# Fitting a minibinder to the helical face of RsbW

The surface covered by this binder, on the serine-protein kinase RsbW from Pseudonocardiaceae, is built from helices. It mixes a run of acidic side chains with several arginines and patches of nonpolar residues.

Target sequence: MSEVGTSPVVRAHGVRAVEVKVFADAEQVPLLRSFAADIAMRLDFDLDAIEDLRMAVDEACSLLVRAAVPGSALACGFEPGEQVITVRVGVDATGPTPPSADAMGWQILTTLAQGVTERVEPAGGGHRVTIELTSGPAGIDSP

The starting minibinder, 80 residues long: GEAEHRRRRLMRIAILVARIRNYIEESKSEPDNGDIIFSLGINVNRLEEAMKKDPDVAAGIDAIRRGKAVLAANRARQAQ

Computed backbone of the complex, before any changes:
């Protein structure tokens, strides 16, 4: 029942939601990027979709690290769906500035992911800032 | 198709170039920000890797290598 070939190979899934929390430092971002690539591979994303998601997660994390309260955490949740993965990245932020205020960074995200949304909400005297990405196994060109 | 895959590769390379340019400018504005320098280094490494894996760049490198081999062989025959 194994499938091997040059075409994208759909593997039997069993991938469950994963949450990773690291310090909100630029040096931690490569770890989350690698994690995203591994999960996408397990979900049988094609090569372009893996690279697009990898870069989108890197950009989202980089935007949030810049906003994060020093010494605080960067949280990244990966939620597999039937035809999509949802990635939620969040930090405790120093202020209410949304990630989309960085026009270049936001444009990169909307270019690489099928869906991008942001949320800024009050949390414990400060702000919780979150970016949600959605992508499919064939990347941004898949309806 | 092949044209679409090439377009996506070129788009990712263009994004890496844009990031590098932005980090260079940010490093001038925030010279003590170690996160900016780290991020610059990561993106430079990724651009290098992306260019090495690009089929068009690889084809150019191979053409150069093969051309130089012919030139070296000719020089060796001329020197005998």
């Amino acid at each position: 029942m194994s499938e091997v070939g040059t075409s994208p190979v759909v593997r039997a899934h069993g991938v469950r939601a994963v949450e990773v929390k690291v310090f909100a430092d630029a040096e931690q971002v490569p770890l989350l990027r690698s994690f995203a690539a591994d999960i996408a591979m397990r979900l049988d994303f094609d090569l372009d979709a893996i690279e697009d998601l990898r870069m989108a997660v890197d950009e989202a994390c980089s935007l949030l690290v810049r906003a994060a309260v020093p010494g605080s955490a960067l949280a990244c949740g990966f939620e597999p769906g039937e035809q999509v993965i949802t990635v939620r990245v969040g930090v405790d932020a120093t202020g209410p500035t949304p990630p989309s205020a960085d026009a270049m960074g936001w444009q990169i995200l909307t270019t690489l992911a099928q869906g991008v949304t942001e949320r800024v909400e009050p949390a414990g005297g400060g702000h919780r800032v979150t970016i949600e990405l959605t992508s499919g196994p064939a990347g941004i060109d898949s309806p | 198709g092949e044209a679409e895959h090439r377009r996506r590769r070129l788009m990712r390379i263009a994004i890496l170039v844009a990031r590098i340019r932005n980090y260079i400018e940010e490093s001038k504005s925030e010279p003590d920000n170690g996160d900016i320098i780290f991020s610059l280094g990561i993106n430079v490494n990724r651009l290098e890797e992306a260019m090495k894996k690009d089929p068009d760049v690889a084809a150019g490198i191979d053409a150069i290598r093969r051309g130089k081999a012919v030139l070296a062989a000719n020089r060796a025959r001329q020197a005998q």

Every structure and outcome here was computed, and none was measured in an experiment. Each step made one replacement in the incumbent, the best design so far, and only improvements were carried forward.

## Step 1: D35->M

D35, on the binder's second helix, rested against target A26. With methionine there, the predicted interface was less stable. The variant could not be placed reliably on the target, so its contacts offered no explanation.

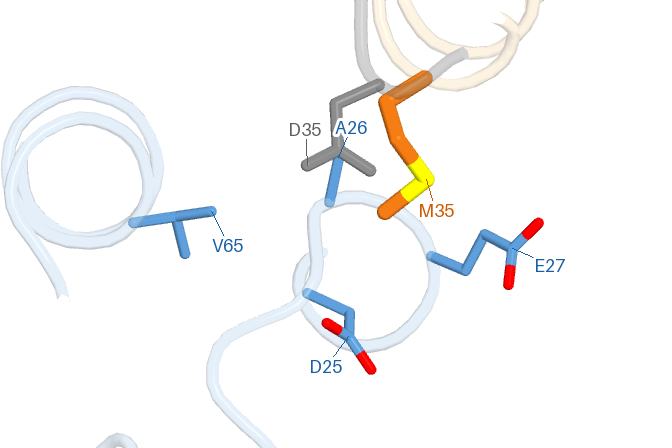
D35->M, with the old side chain in gray, the new one in orange, and target D25, A26, E27 and V65 in blue. Only one of the repeated predictions is pictured each time, with dashes for its possible hydrogen bonds; the description keeps to bonds found in a majority of the models.

## Step 2: D35->F

The same aspartate beside target A26 became phenylalanine. This binder was predicted to engage the target more tightly, and it became the incumbent. F35 kept the contact with A26 and also reached target S62, V65 and R66. Since methionine had not helped, the ring's shape probably mattered more than simply removing a charge.

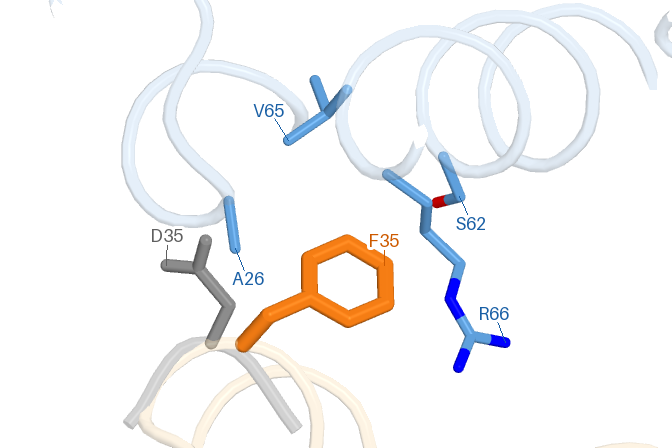
D35->F among target A26, S62, V65 and R66.

## Step 3: A18->Y

Tyrosine replaced A18, a first-helix residue that only grazed target M104. The replacement greatly loosened the modelled grip. No dependable binding arrangement emerged, though a rigid ring may be hard to accommodate here.

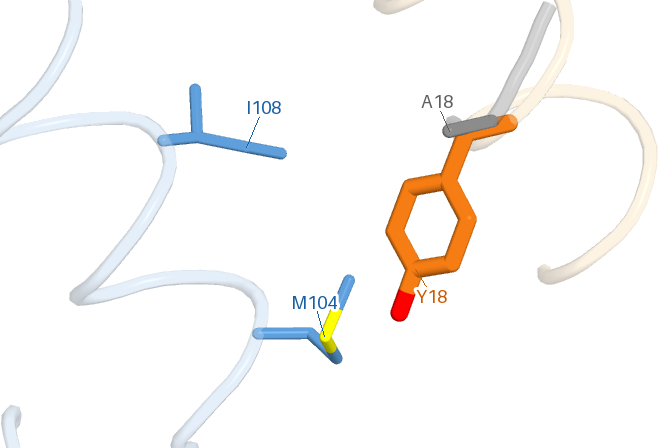
A18->Y near target M104 and I108.

## Step 4: E26->V

Binder E26, which formed a salt bridge with target R66, became valine. The computed interface lost stability. Valine made no lasting contact with the target, presumably because a short, neutral side chain could neither reach the arginine nor pair with its charge.

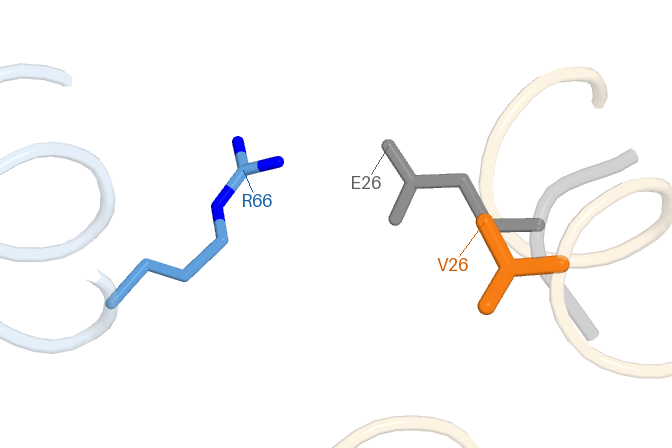
E26->V with target R66.

## Step 5: R19->N

Binder R19 formed salt bridges with target D58 and E59 and a hydrogen bond to the backbone of target M55. The binder bearing asparagine instead was predicted to hold far less tightly than the incumbent. Its placement was uncertain, but losing both charge and reach likely left those acids without a partner.

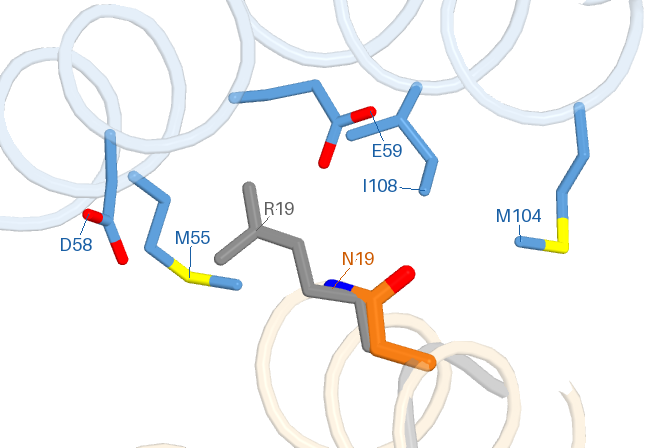
R19->N laid onto the earlier design's pose, with target M55, D58, E59, M104 and I108.

## Step 6: N22->M

Binder N22 lay against target M104. Swapping in methionine left the predicted grip about the same, so N22 stayed. M22 met the same neighbor, while binder R8 and R19 lost hydrogen bonds to the target backbone and binder F35 lost touch with target S62. A greasier side chain apparently brought no net benefit.

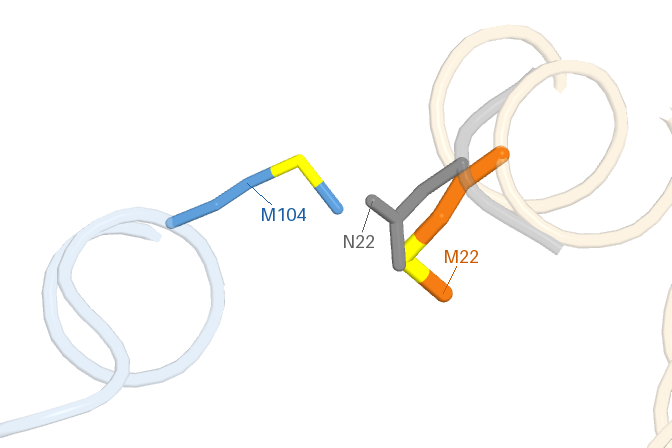
N22->M beside target M104.

## Step 7: R12->M

Methionine replaced binder R12, which made salt bridges with target D48 and D52 and lay along target E51 and M55. The modelled interface was far less stable, and the binder's position could not be settled. Methionine can mimic arginine's nonpolar stem but not its charged tip, which suggests that the salt bridges mattered.

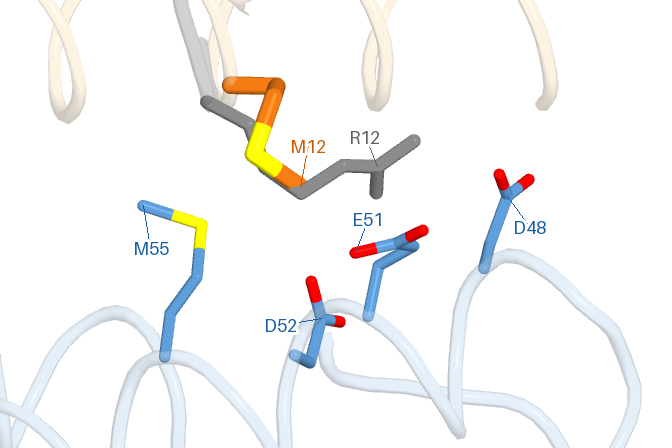
R12->M among target D48, E51, D52 and M55.

## Step 8: R46->N

R46, on the binder's second helix, pressed against target R33, another arginine. With asparagine in its place, the binder was predicted to engage far more tightly and took over as the incumbent. N46 only brushed target R33 and D58, so the gain probably came from relieving repulsion between positive charges. Elsewhere, binder R19 gained contact with target I108 and lost its hydrogen bond to target M55.

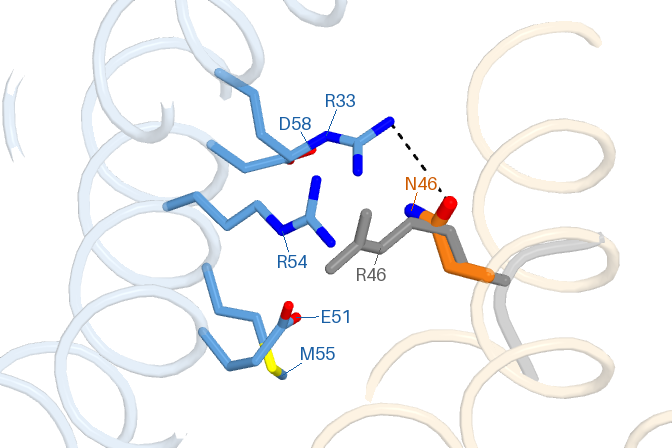
R46->N with target R33, E51, R54, M55 and D58.

## Step 9: I42->S

Binder I42 sat against target P30. Grafting serine into this position improved the computed grip, and S42 joined F35 and N46 in the incumbent. Serine scarcely reached P30, so the contacts did not explain the gain. A smaller, polar side chain may simply sit more comfortably here.

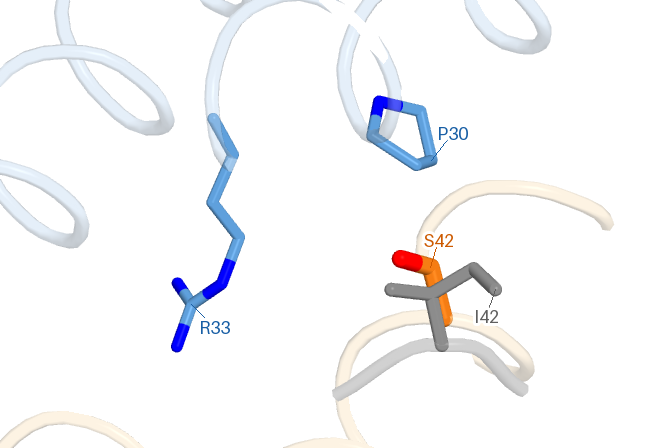
I42->S near target P30 and R33.

## Step 10: R19->K

Lysine replaced binder R19, which now bridged target D58 and E59, touched I108 and hydrogen-bonded to S62. The predicted interface was less stable. K19 kept the salt bridges and met target M104 and I108, but lacked the bond to S62, hinting that arginine's broad tip supplied more than charge. Other shifts complicated that reading: binder N46 bonded to target R33, and binder K53 paired with target E51 while nearing the like-charged R54.

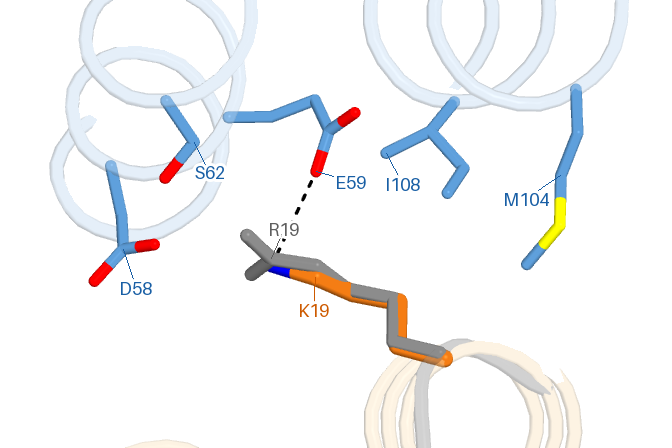
R19->K among target D58, E59, S62, M104 and I108.

## Step 11: F38->L

F38, on the binder's second helix, covered target A26, E27 and P30. The leucine variant was expected to bind less tightly than the incumbent. L38 retained only A26, probably because it could not span the patch as the ring had. A new salt bridge from binder R8 to target D141 evidently did not compensate.

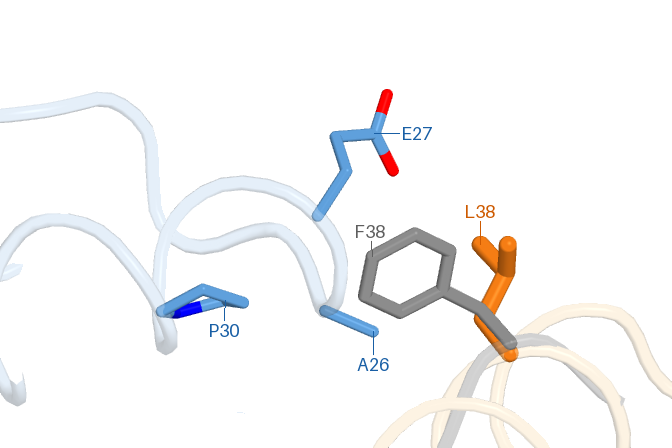
F38->L beside target A26, E27 and P30.

## Step 12: R12->I

Binder R12, still paired with target D48 and D52, became isoleucine. This sharply weakened the modelled grip. The binder shifted, I12 settled against target M55, I108, T111 and L112, and binder H5 lost its hydrogen bond to target D48. As with methionine, a nonpolar side chain seemed a poor substitute for the salt bridges.

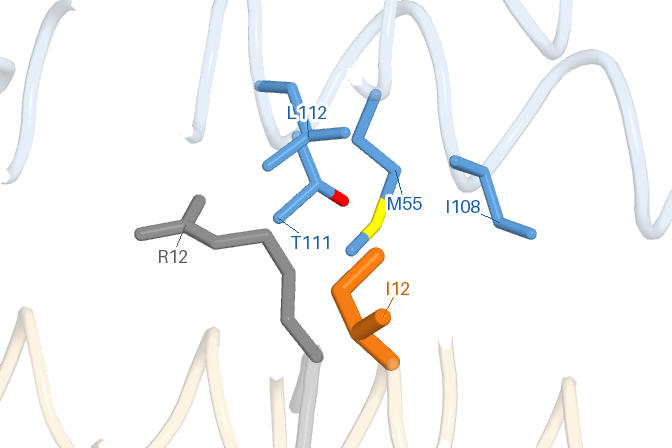
R12->I with the old binder laid onto the new pose, beside target M55, I108, T111 and L112.

## Step 13: A18->F

Phenylalanine took the place of binder A18, at the fringe of target M104. The computed interface was much less stable. F18 did lie against M104, so the contacts alone did not account for the loss. Together with tyrosine, it suggested that aromatic rings fit this position badly.

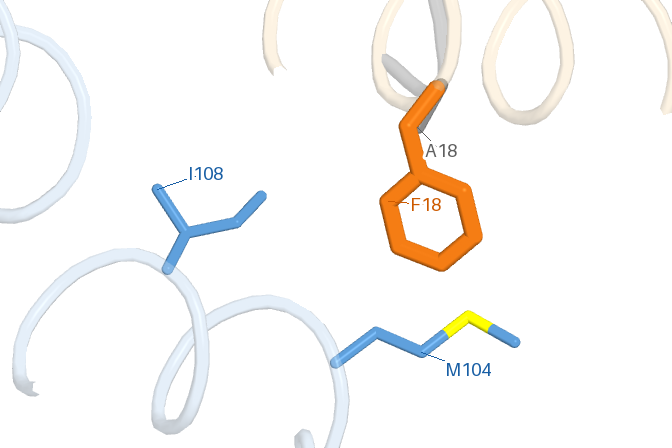
A18->F near target M104 and I108.

## Step 14: A18->R

The same alanine, in glancing contact with target M104, became arginine. This binder was predicted to engage about as tightly as the incumbent, which kept A18. R18 leaned on M104. Size alone therefore seemed not to explain the aromatic results: a long, flexible chain may bend where a ring cannot.

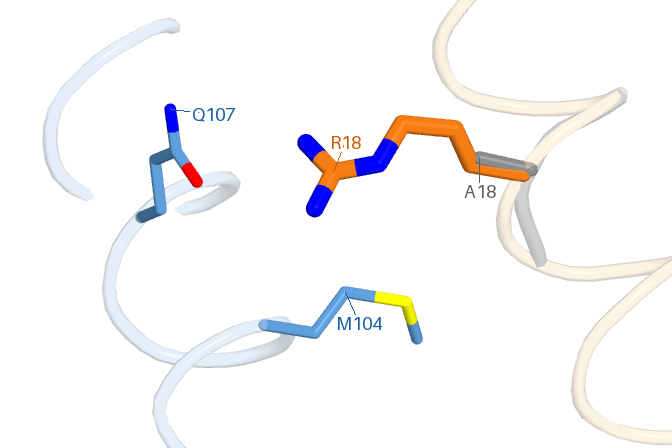
A18->R near target M104 and Q107.

## Step 15: I36->Y

Binder I36 made only faint contact with target R66. Introducing tyrosine left the modelled grip essentially unchanged, and it was not kept. Y36 also just skimmed R66, suggesting a peripheral position. The salt bridge from binder E26 to R66 disappeared, at no clear net cost.

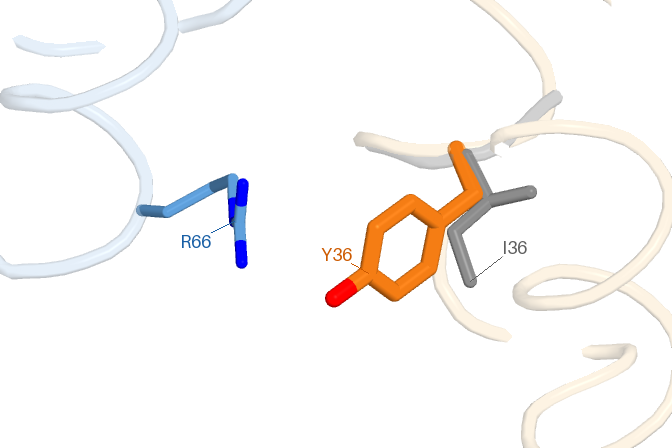
I36->Y with target R66.

## Step 16: F38->N

Asparagine replaced binder F38 over target A26, E27 and P30. The predicted interface was far less stable. N38 hardly reached A26 and E27, and binder R19 and F35 both lost target S62, although polar contacts formed elsewhere. The decline from phenylalanine through leucine to asparagine suggested that this patch favors broad nonpolar cover.

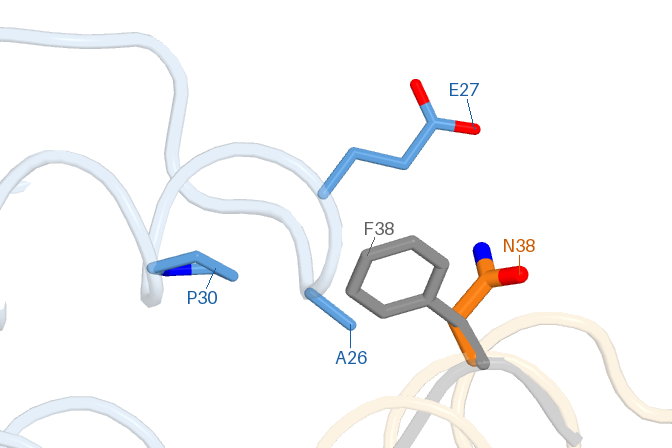
F38->N beside target A26, E27 and P30.

## Step 17: N46->Y

Binder N46, lightly touching target R33 and D58, became tyrosine. The variant was expected to hold about as tightly as the incumbent, so N46 remained. Y46 lay against target R33, R54, M55 and D58 and hydrogen-bonded to the M55 backbone, while binder R19 and F35 lost target S62. Gains and losses may have cancelled, or lacking a positive charge may be what counts most here.

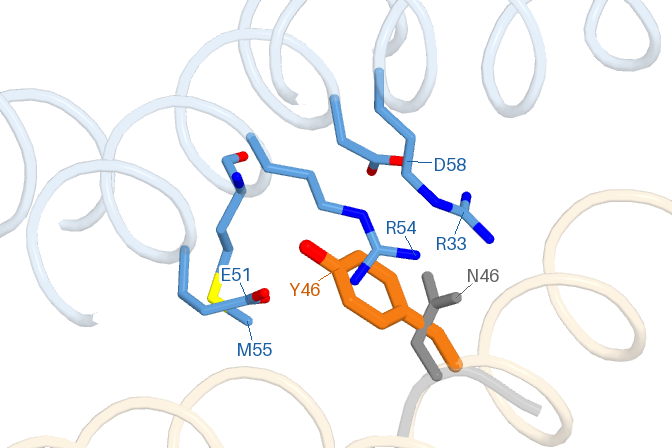
N46->Y with target R33, E51, R54, M55 and D58.

## The design with D35->F/I42->S/R46->N

The best design overall carried D35->F/I42->S/R46->N, all on the second helix. It was predicted to bind far better than the start, with a confidently modelled interface.

Final sequence: GEAEHRRRRLMRIAILVARIRNYIEESKSEPDNGFIIFSLGSNVNNLEEAMKKDPDVAAGIDAIRRGKAVLAANRARQAQ

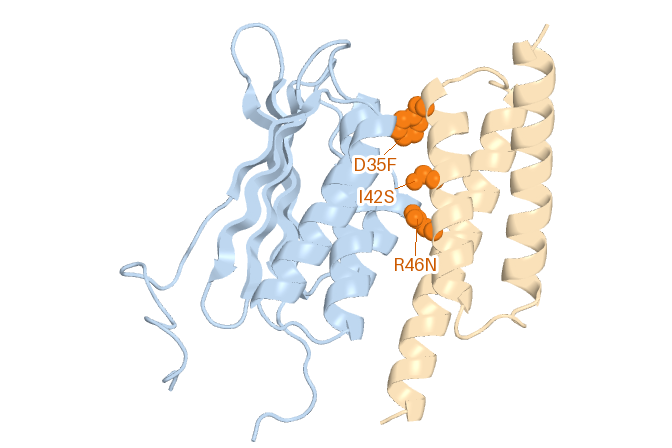
The final complex, with the target in pale blue, the binder in pale orange, and the side chains from D35->F/I42->S/R46->N as orange spheres.

## What RsbW wants from a binder

On the binder's first helix, the predictions favor arginines facing the target's acids: R12 for D48 and D52, and R19 for D58 and E59, where even lysine fell short. They also prefer glutamate to valine at binder position 26, opposite target R66. Binder M11, I15 and L16 covered target M55, I108, T111 and L112, while binder H5 and R8 met the acidic end, though none of these was varied.

On the second helix, the predictions favor phenylalanines at 35 and 38, both against target A26, a small serine at 42, and a neutral residue at 46. They disfavor aromatic rings at 18, nonpolar replacements at 12, smaller side chains at 38, and a positive charge at 46 beside target R33.